# Designing a minibinder for a fibronectin type III-like protein

Our target was a fibronectin type III-like domain-containing protein from Erysipelotrichales.

Target sequence: MYGFGYGLSYSQFEYSKVSLSSKKMSMDTVIEASVIVENKSEYEGVETVQMYINDVVSSVSRPVKELKGIKKITLKPYEKKKVDFIITNEMLKFYRCDMKYDSEAGKFIVYIGHDSLTNNEECFELIK

Starting binder: MIYQQIERIGDEKLILMPPVDKEPKKKWSLYKRDYKTNKIKLIVESKDYKKAKEAFDLYRKNMKDDPEFLKLVKELKKEVN

In silico complex, binder last:
Amino acid sequence: MYGFGYGLSYSQFEYSKVSLSSKKMSMDTVIEASVIVENKSEYEGVETVQMYINDVVSSVSRPVKELKGIKKITLKPYEKKKVDFIITNEMLKFYRCDMKYDSEAGKFIVYIGHDSLTNNEECFELIK
Amino acid sequence: MIYQQIERIGDEKLILMPPVDKEPKKKWSLYKRDYKTNKIKLIVESKDYKKAKEAFDLYRKNMKDDPEFLKLVKELKKEVN
């Protein structure tokens, strides 16, 4: 029997919506993507916060979600922390059909959550 | 696992970025971000985390004009090119 001290009530983390510093970026500007993570439990816990990016319309086939950032944080009981990620043009690059390593202007979706299945998303655009 | 490290310094934000998971090279990059223009400028990059981290730590301690920092930047520029 494993009722005490296990799992379900041990650490519960809640995420705010993704907040973006801007909905648009250029090749030499950035977007800061942020969430507030709250420990809803009475126990200290560790959360691994993950950021994924989807290139909605690309000239080649790319993975639906690519891991672009990860941060491990420790939250005391009922503590909230803001977690920031910087999105850069370099993160949006891929090998194009002409074998140039570059990004393409267009729409992207950023996700921030505890794993790749998160639905906590926001859209941004790269302008060239 | 080593993550993005971000420090605010006056009207700038200092950013140490881990390598992107792609070619051409896996490099740690140190940027500064201007809050007014939202533009970034690369300060140094290196395949060696420890050297990039050292540059980050010296810069955030306001030692950007220190001979030790300037020597490190010069060394790292030789690595990249």

Every structure here was predicted, and every verdict on binding was computed from those structures rather than measured.

## The binder's strands and N-terminal loop

Let's begin with two substitutions in the binder's third and fourth strands, Arg33 to Trp and Ile40 to Leu. The starting design had no reliable placement on the target, so there were no contacts to go by. This candidate was predicted to bind more tightly and became the running best. Trp33 lay against target Val30, Glu32 and Ile86, and Leu40 also met Val30. An aromatic ring plausibly suited this largely nonpolar patch better than a charged arginine, though the two substitutions shared the credit.

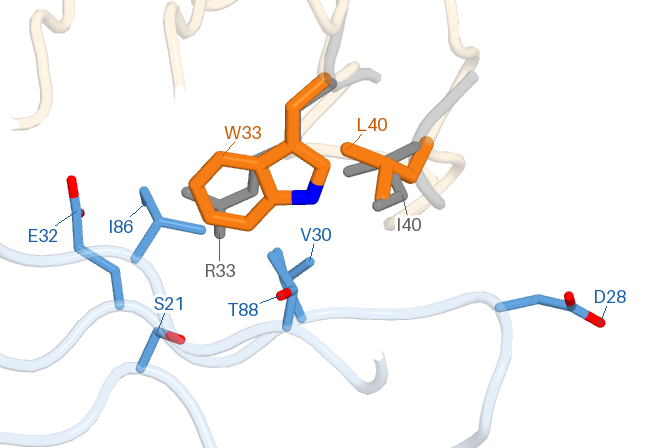
Arg33 to Trp and Ile40 to Leu near target Val30, Glu32 and Ile86, with old side chains gray, new ones orange and target residues blue. Only one of the repeated predictions is pictured each time, with dashes for its possible hydrogen bonds; the text follows the consensus of the predictions, so the two can differ.

Next came Tyr3 to Met, Glu12 to Ile and Lys47 to Glu. Only Tyr3, in the N-terminal loop, had been in steady contact, with target Ile70, Lys71 and Lys72. Predicted binding tightened, and all three were kept. Met3 retained Ile70 and Lys71, while binder Met17 moved from target Ile86 to Thr88. These contacts offered no obvious explanation for the gain.

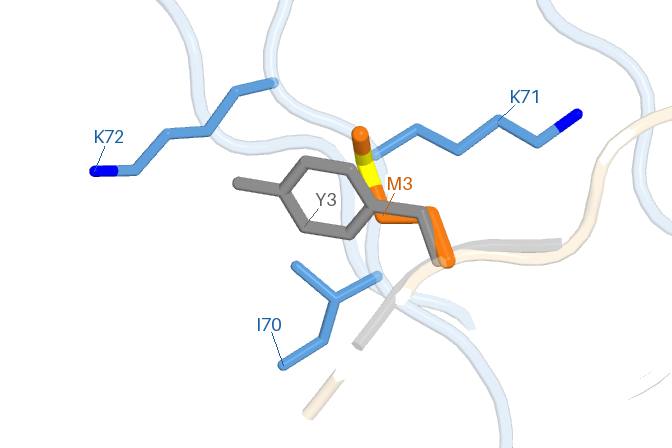
Tyr3 to Met beside target Ile70, Lys71 and Lys72.

What about reversing one earlier substitution, Leu40 to Ile, where the leucine rested on target Val30? That candidate was predicted to bind more weakly, so leucine stayed. Isoleucine still reached Val30, and binder Met17 returned from target Thr88 to Ile86. Since the two side chains are isomers, the difference probably lay in their exact fit.

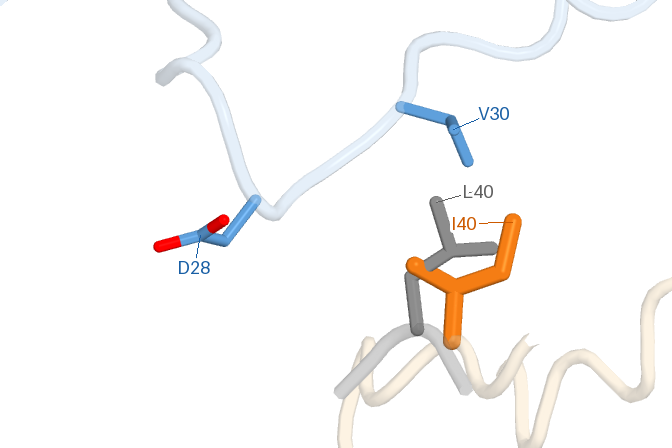
Leu40 to Ile near target Asp28 and Val30.

Three loop substitutions followed: Ile2 to Gly, Asp21 to Glu and Met63 to Gly. Of the old residues, only Asp21 consistently touched the target, at Tyr101. The result was a new running best, predicted to bind more tightly. Gly2 grazed target Ile70, and Glu21 let go of Tyr101. Binder Met1 gained target Leu67, and binder Met17 switched to target Ile86, so that switch could accompany either a gain or a loss. Perhaps glycine's flexibility helped the N-terminus settle.

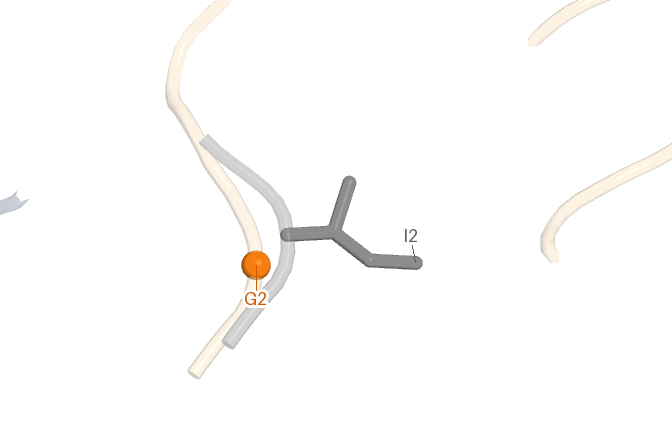
Ile2 to Gly, with no target residue near enough to be drawn.

## Around target Ile86, Leu67 and Tyr101

Now consider Ile15 to Val, Val20 to Ala and Asn38 to Asp. Ile15, in the second strand, touched target Ile86; Val20, in a loop, touched target Glu90 and Met91; and Asn38, in the fourth strand, touched target Thr29. This candidate was predicted to bind far more weakly and was dropped. It no longer had a dependable position on the target. Trimming two nonpolar side chains may have loosened the packing, although the new charge could also have contributed.

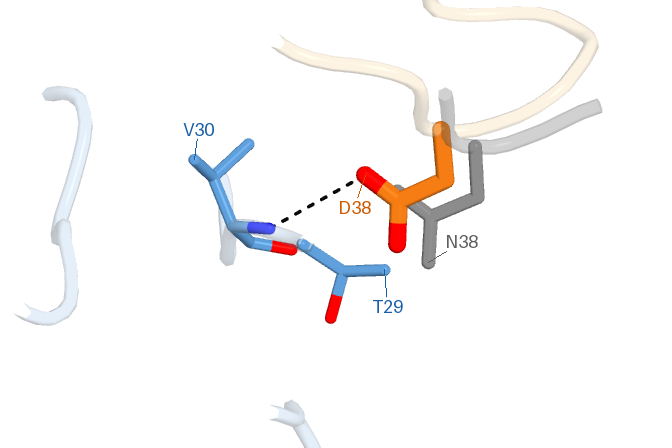
Asn38 to Asp near target Thr29 and Val30.

Another candidate combined Met1 to Glu, Glu23 to Asp and Leu40 to Val. Met1 had stretched along target Leu67 through Ile70, Glu23 had touched target Tyr101 near the likewise negative Glu90, and Leu40 had met target Val30. Predicted binding was essentially unchanged, and the running best stood. Glu1 made no lasting contact and Asp23 only brushed Tyr101, but Val40 nestled against target Asp28, Thr29 and Val30, with a hydrogen bond between its backbone and that of Asp28. Gains and losses may have cancelled.

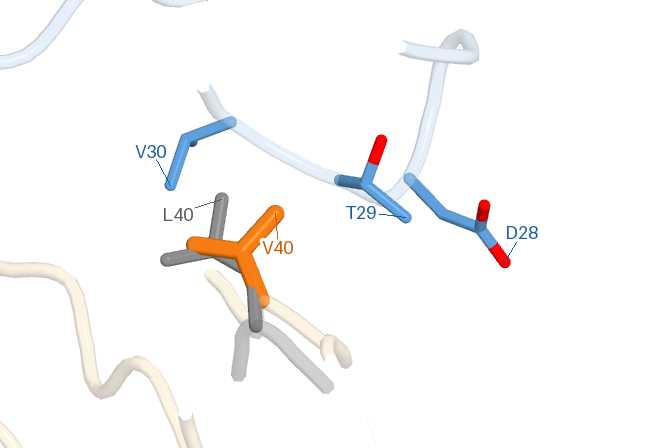
Leu40 to Val beside target Asp28, Thr29 and Val30.

Met1 to Glu and Ile15 to Val then reappeared, joined by Glu23 to Tyr. The old residues had touched the target's Leu67 stretch, Ile86 and Tyr101, respectively. Here the prediction was for much weaker binding, with no trustworthy complex, and nothing was kept. Notice that Glu1 had just been tolerated, whereas Val15 had now featured in two steep losses. That cast suspicion on shortening Ile15, though it was never tested alone.

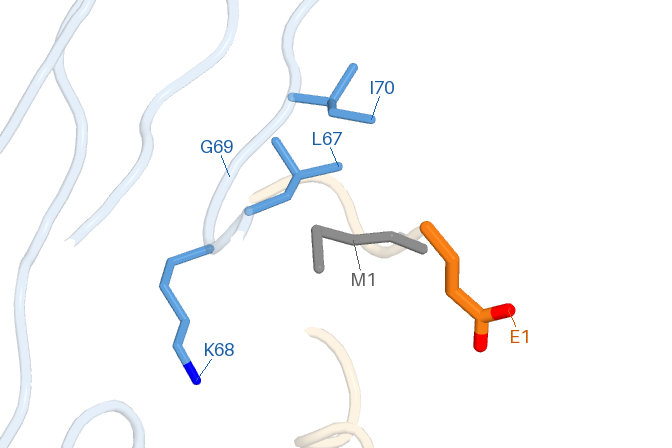
Met1 to Glu near target Leu67, Lys68, Gly69 and Ile70.

The next set was Met1 to Tyr, Pro24 to Met and Tyr31 to Lys. Met1 had covered that same stretch, Pro24 had leaned on target Tyr101 from a loop, and Tyr31 had no regular partner. The candidate was predicted to bind far more weakly and was set aside. Tyr1 touched only target Leu67, hydrogen bonding to its backbone; Met24 lost Tyr101; and Lys31 skimmed target Glu90. Elsewhere, binder Gln4 lost its packing against target Phe85, and binder Met17 left target Ile86 and Met91. Losing the rigid proline or the strand's aromatic ring might have shifted the wider interface.

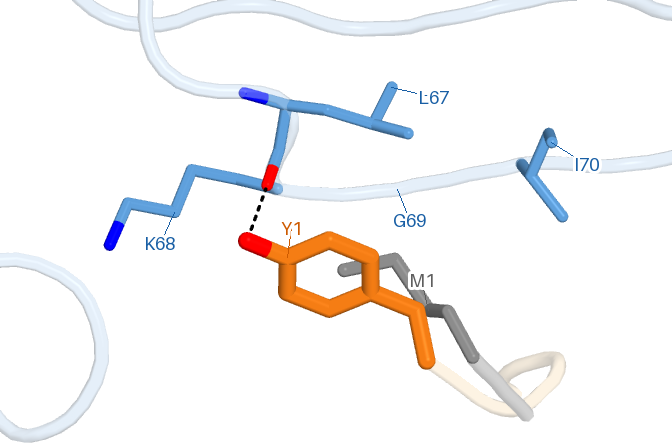
Met1 to Tyr alongside target Leu67 through Ile70.

## The target strands bearing Glu32 and Ile86

That brings us to Gln4 to Val, Ile6 to Met and Asn38 to Phe. Gln4 had lain against target Phe85 and Ile86, hydrogen bonding to the latter's backbone. Ile6, in the first strand, had touched target Asp84 and Ile86, and Asn38 had touched target Thr29. Predicted binding weakened sharply, and the candidate was discarded. No convincing arrangement remained. Valine's side chain cannot form hydrogen bonds, which offered one possible cause, but either companion substitution could have mattered.

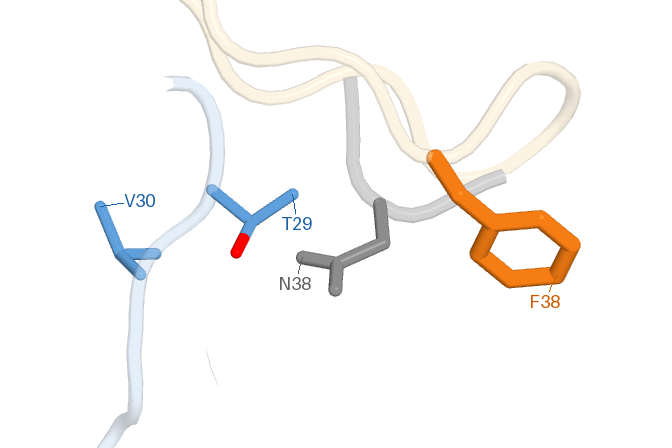
Asn38 to Phe, overlaid on the earlier pose, near target Thr29 and Val30.

Lys13 to Ala was paired with Pro24 to Glu. From the second strand, Lys13 had formed a salt bridge with target Glu32, while Pro24 had met target Tyr101. The pair was predicted to bind much more weakly and went no further. The binder could not be placed with confidence, perhaps because it had lost a favorable charge pair while gaining an acid near target Glu90.

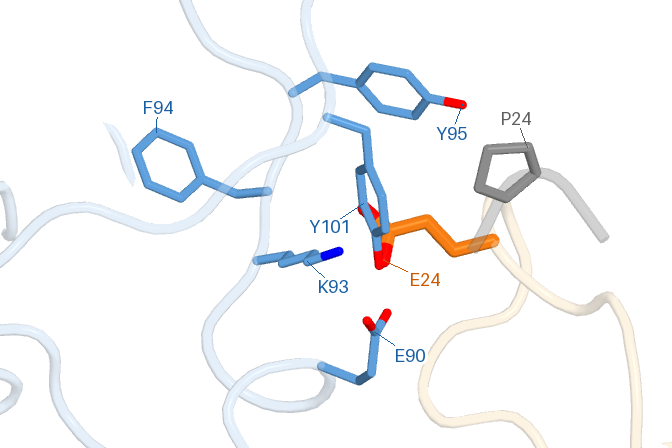
Pro24 to Glu, overlaid on the earlier pose, near target Glu90, Tyr95 and Tyr101.

A single substitution, Lys13 to Glu, then changed that same partner of target Glu32. It too was predicted to bind far more weakly, with no reliable complex, so lysine remained. This time the position was isolated, and the likely reason was that attraction had become repulsion between two acids.

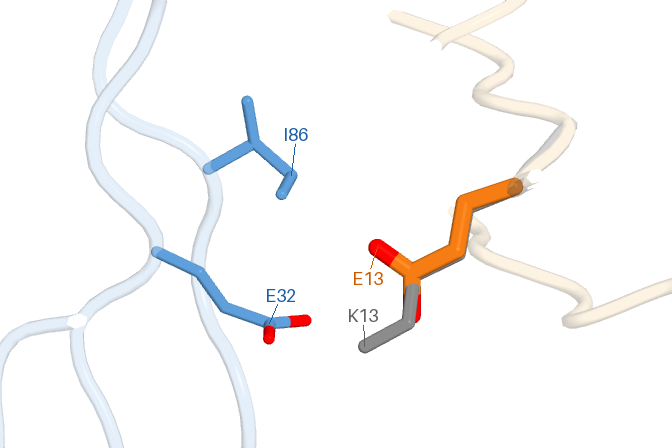
Lys13 to Glu, overlaid on the earlier pose, near target Glu32 and Ile86.

Then came Gln4 to Arg and Leu40 to Ser, replacing the residues that met target Phe85 and Ile86 in one place and Val30 in another. The running best held, as this candidate was predicted to bind much more weakly. Its position on the target became uncertain. Arginine may have been too long to reproduce glutamine's hydrogen bond, and serine offered Val30 little nonpolar surface.

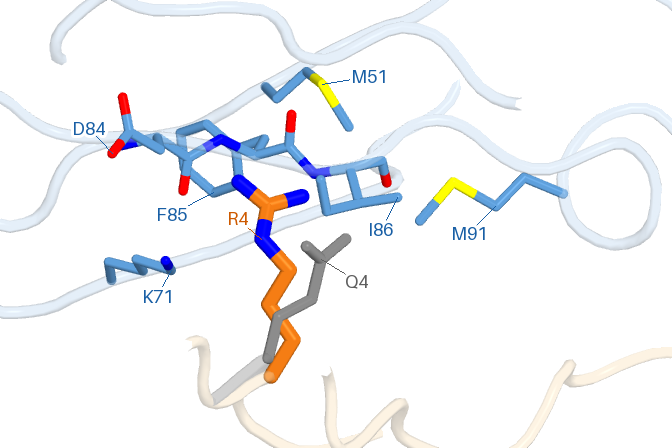
Gln4 to Arg, overlaid on the earlier pose, near target Lys71, Asp84, Phe85 and Ile86.

Met3 to Thr arrived with Trp33 to Lys. Met3 had touched target Ile70 and Lys71, and Trp33 had spanned target Val30, Glu32 and Ile86. Modelled binding fell steeply, and neither substitution survived. There was no credible complex to inspect, but recall that the starting design also had a positive residue at position 33 and lacked one too. Losing the ring was the likelier cause.

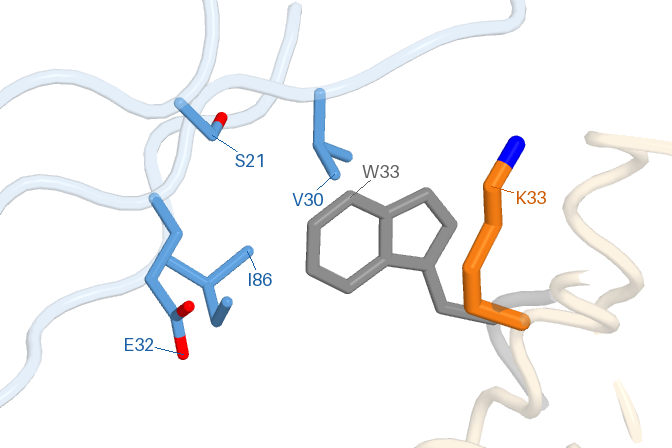
Trp33 to Lys, overlaid on the earlier pose, near target Val30, Glu32 and Ile86.

## The binder's third strand and the loop facing target Lys71

Take Lys32 to Glu, in the binder's third strand, where the lysine had no persistent contact with the target. This candidate was predicted to bind more tightly and was carried forward. The new glutamate had no persistent contact either, leaving the gain unexplained. An effect on overall charge or on the binder's fold was possible.

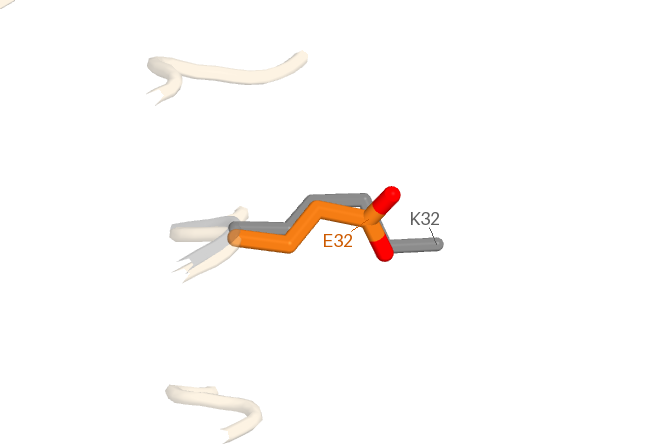
Binder Lys32 to Glu, with no target residue close enough to show.

On that background came Met3 to Gln and Asp34 to Asn. Met3 had rested on target Ile70 and Lys71, while Asp34 had no steady partner there or elsewhere on the target. Tighter binding was predicted, and both joined the running best. Gln3 preserved the packing and added a hydrogen bond to the backbone of target Lys72; Asn34 stayed out of regular contact. That bond was an appealing explanation, but the pair could not establish it.

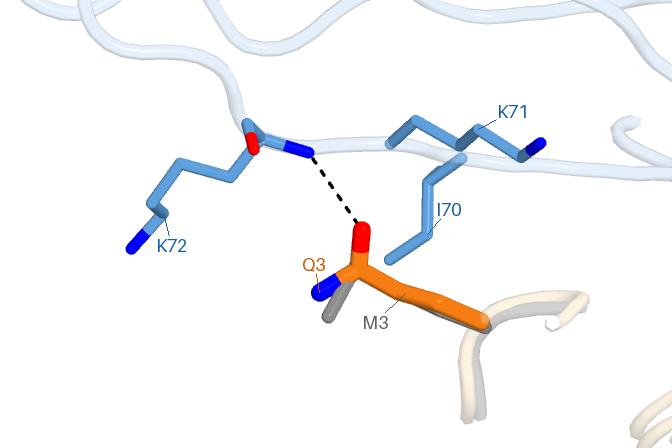
Met3 to Gln beside target Ile70, Lys71 and Lys72.

The reverse substitution, Gln3 to Met, was combined with Arg8 to Lys in the first strand and Phe69 to Tyr in the second helix. Only Gln3 had engaged the target, through the contacts just described. The candidate was predicted to bind about as tightly as the running best and did not replace it. Met3 kept the packing without the hydrogen bond, and binder Lys13 gained packing against target Glu32. Either the bond mattered little or something else compensated.

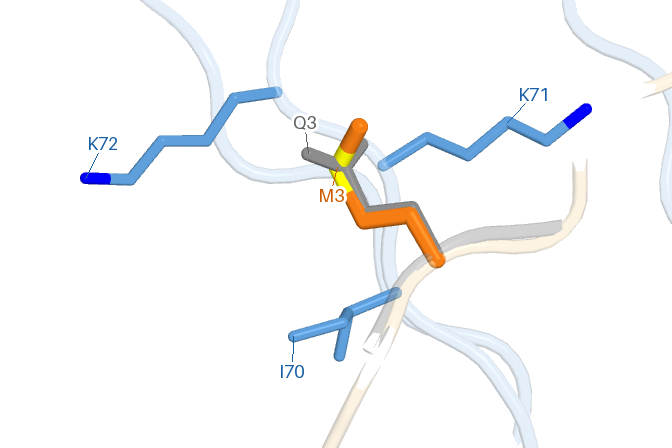
Gln3 to Met beside target Ile70, Lys71 and Lys72.

## The whole interface

The overall best, then, was the candidate that added Gln3 and Asn34. It also carried Gly2, Ile12, Glu21, Glu32, Trp33, Leu40, Glu47 and Gly63. Its interface was confidently modelled, and it was predicted to bind far more tightly than the starting design.

Final binder: MGQQQIERIGDIKLILMPPVEKEPKKKWSLYEWNYKTNKLKLIVESEDYKKAKEAFDLYRKNGKDDPEFLKLVKELKKEVN

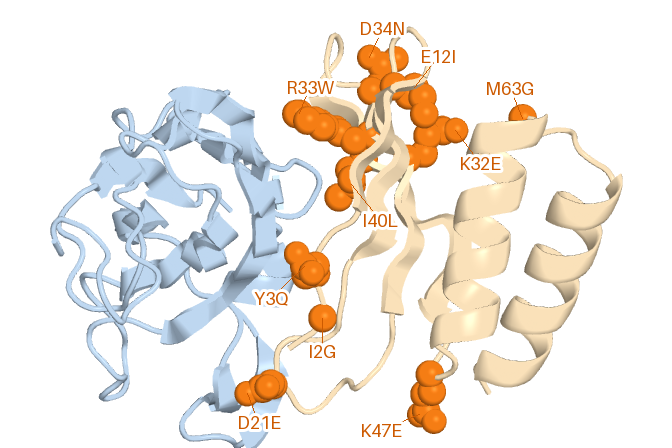
The final complex, with the target pale blue, the binder pale orange and side chains that differ from the start as orange spheres.

So what did this target want? The predictions favored nonpolar cover for target Ile86 and Val30: a broad aromatic ring at binder position 33, supported by Ile6, Ile15 and Met17, with leucine preferred over isoleucine at 40. They also favored a positive Lys13 opposite target Glu32, and a Gln4 able to hydrogen bond to the target's backbone. Around the edges, binder Met1 and Gln3 followed the target strand from Leu67 to Lys72, Pro24 met target Tyr101, and Asn38 met target Thr29, with some latitude at positions 1 and 3.

The clearest thing to avoid was an acid at binder position 13. The predictions also disfavored a positive residue at 33, a shorter side chain at 15, serine at 40, and the replacements tried for Gln4, Pro24 and Asn38, although each of those warnings came from substitutions made in combination.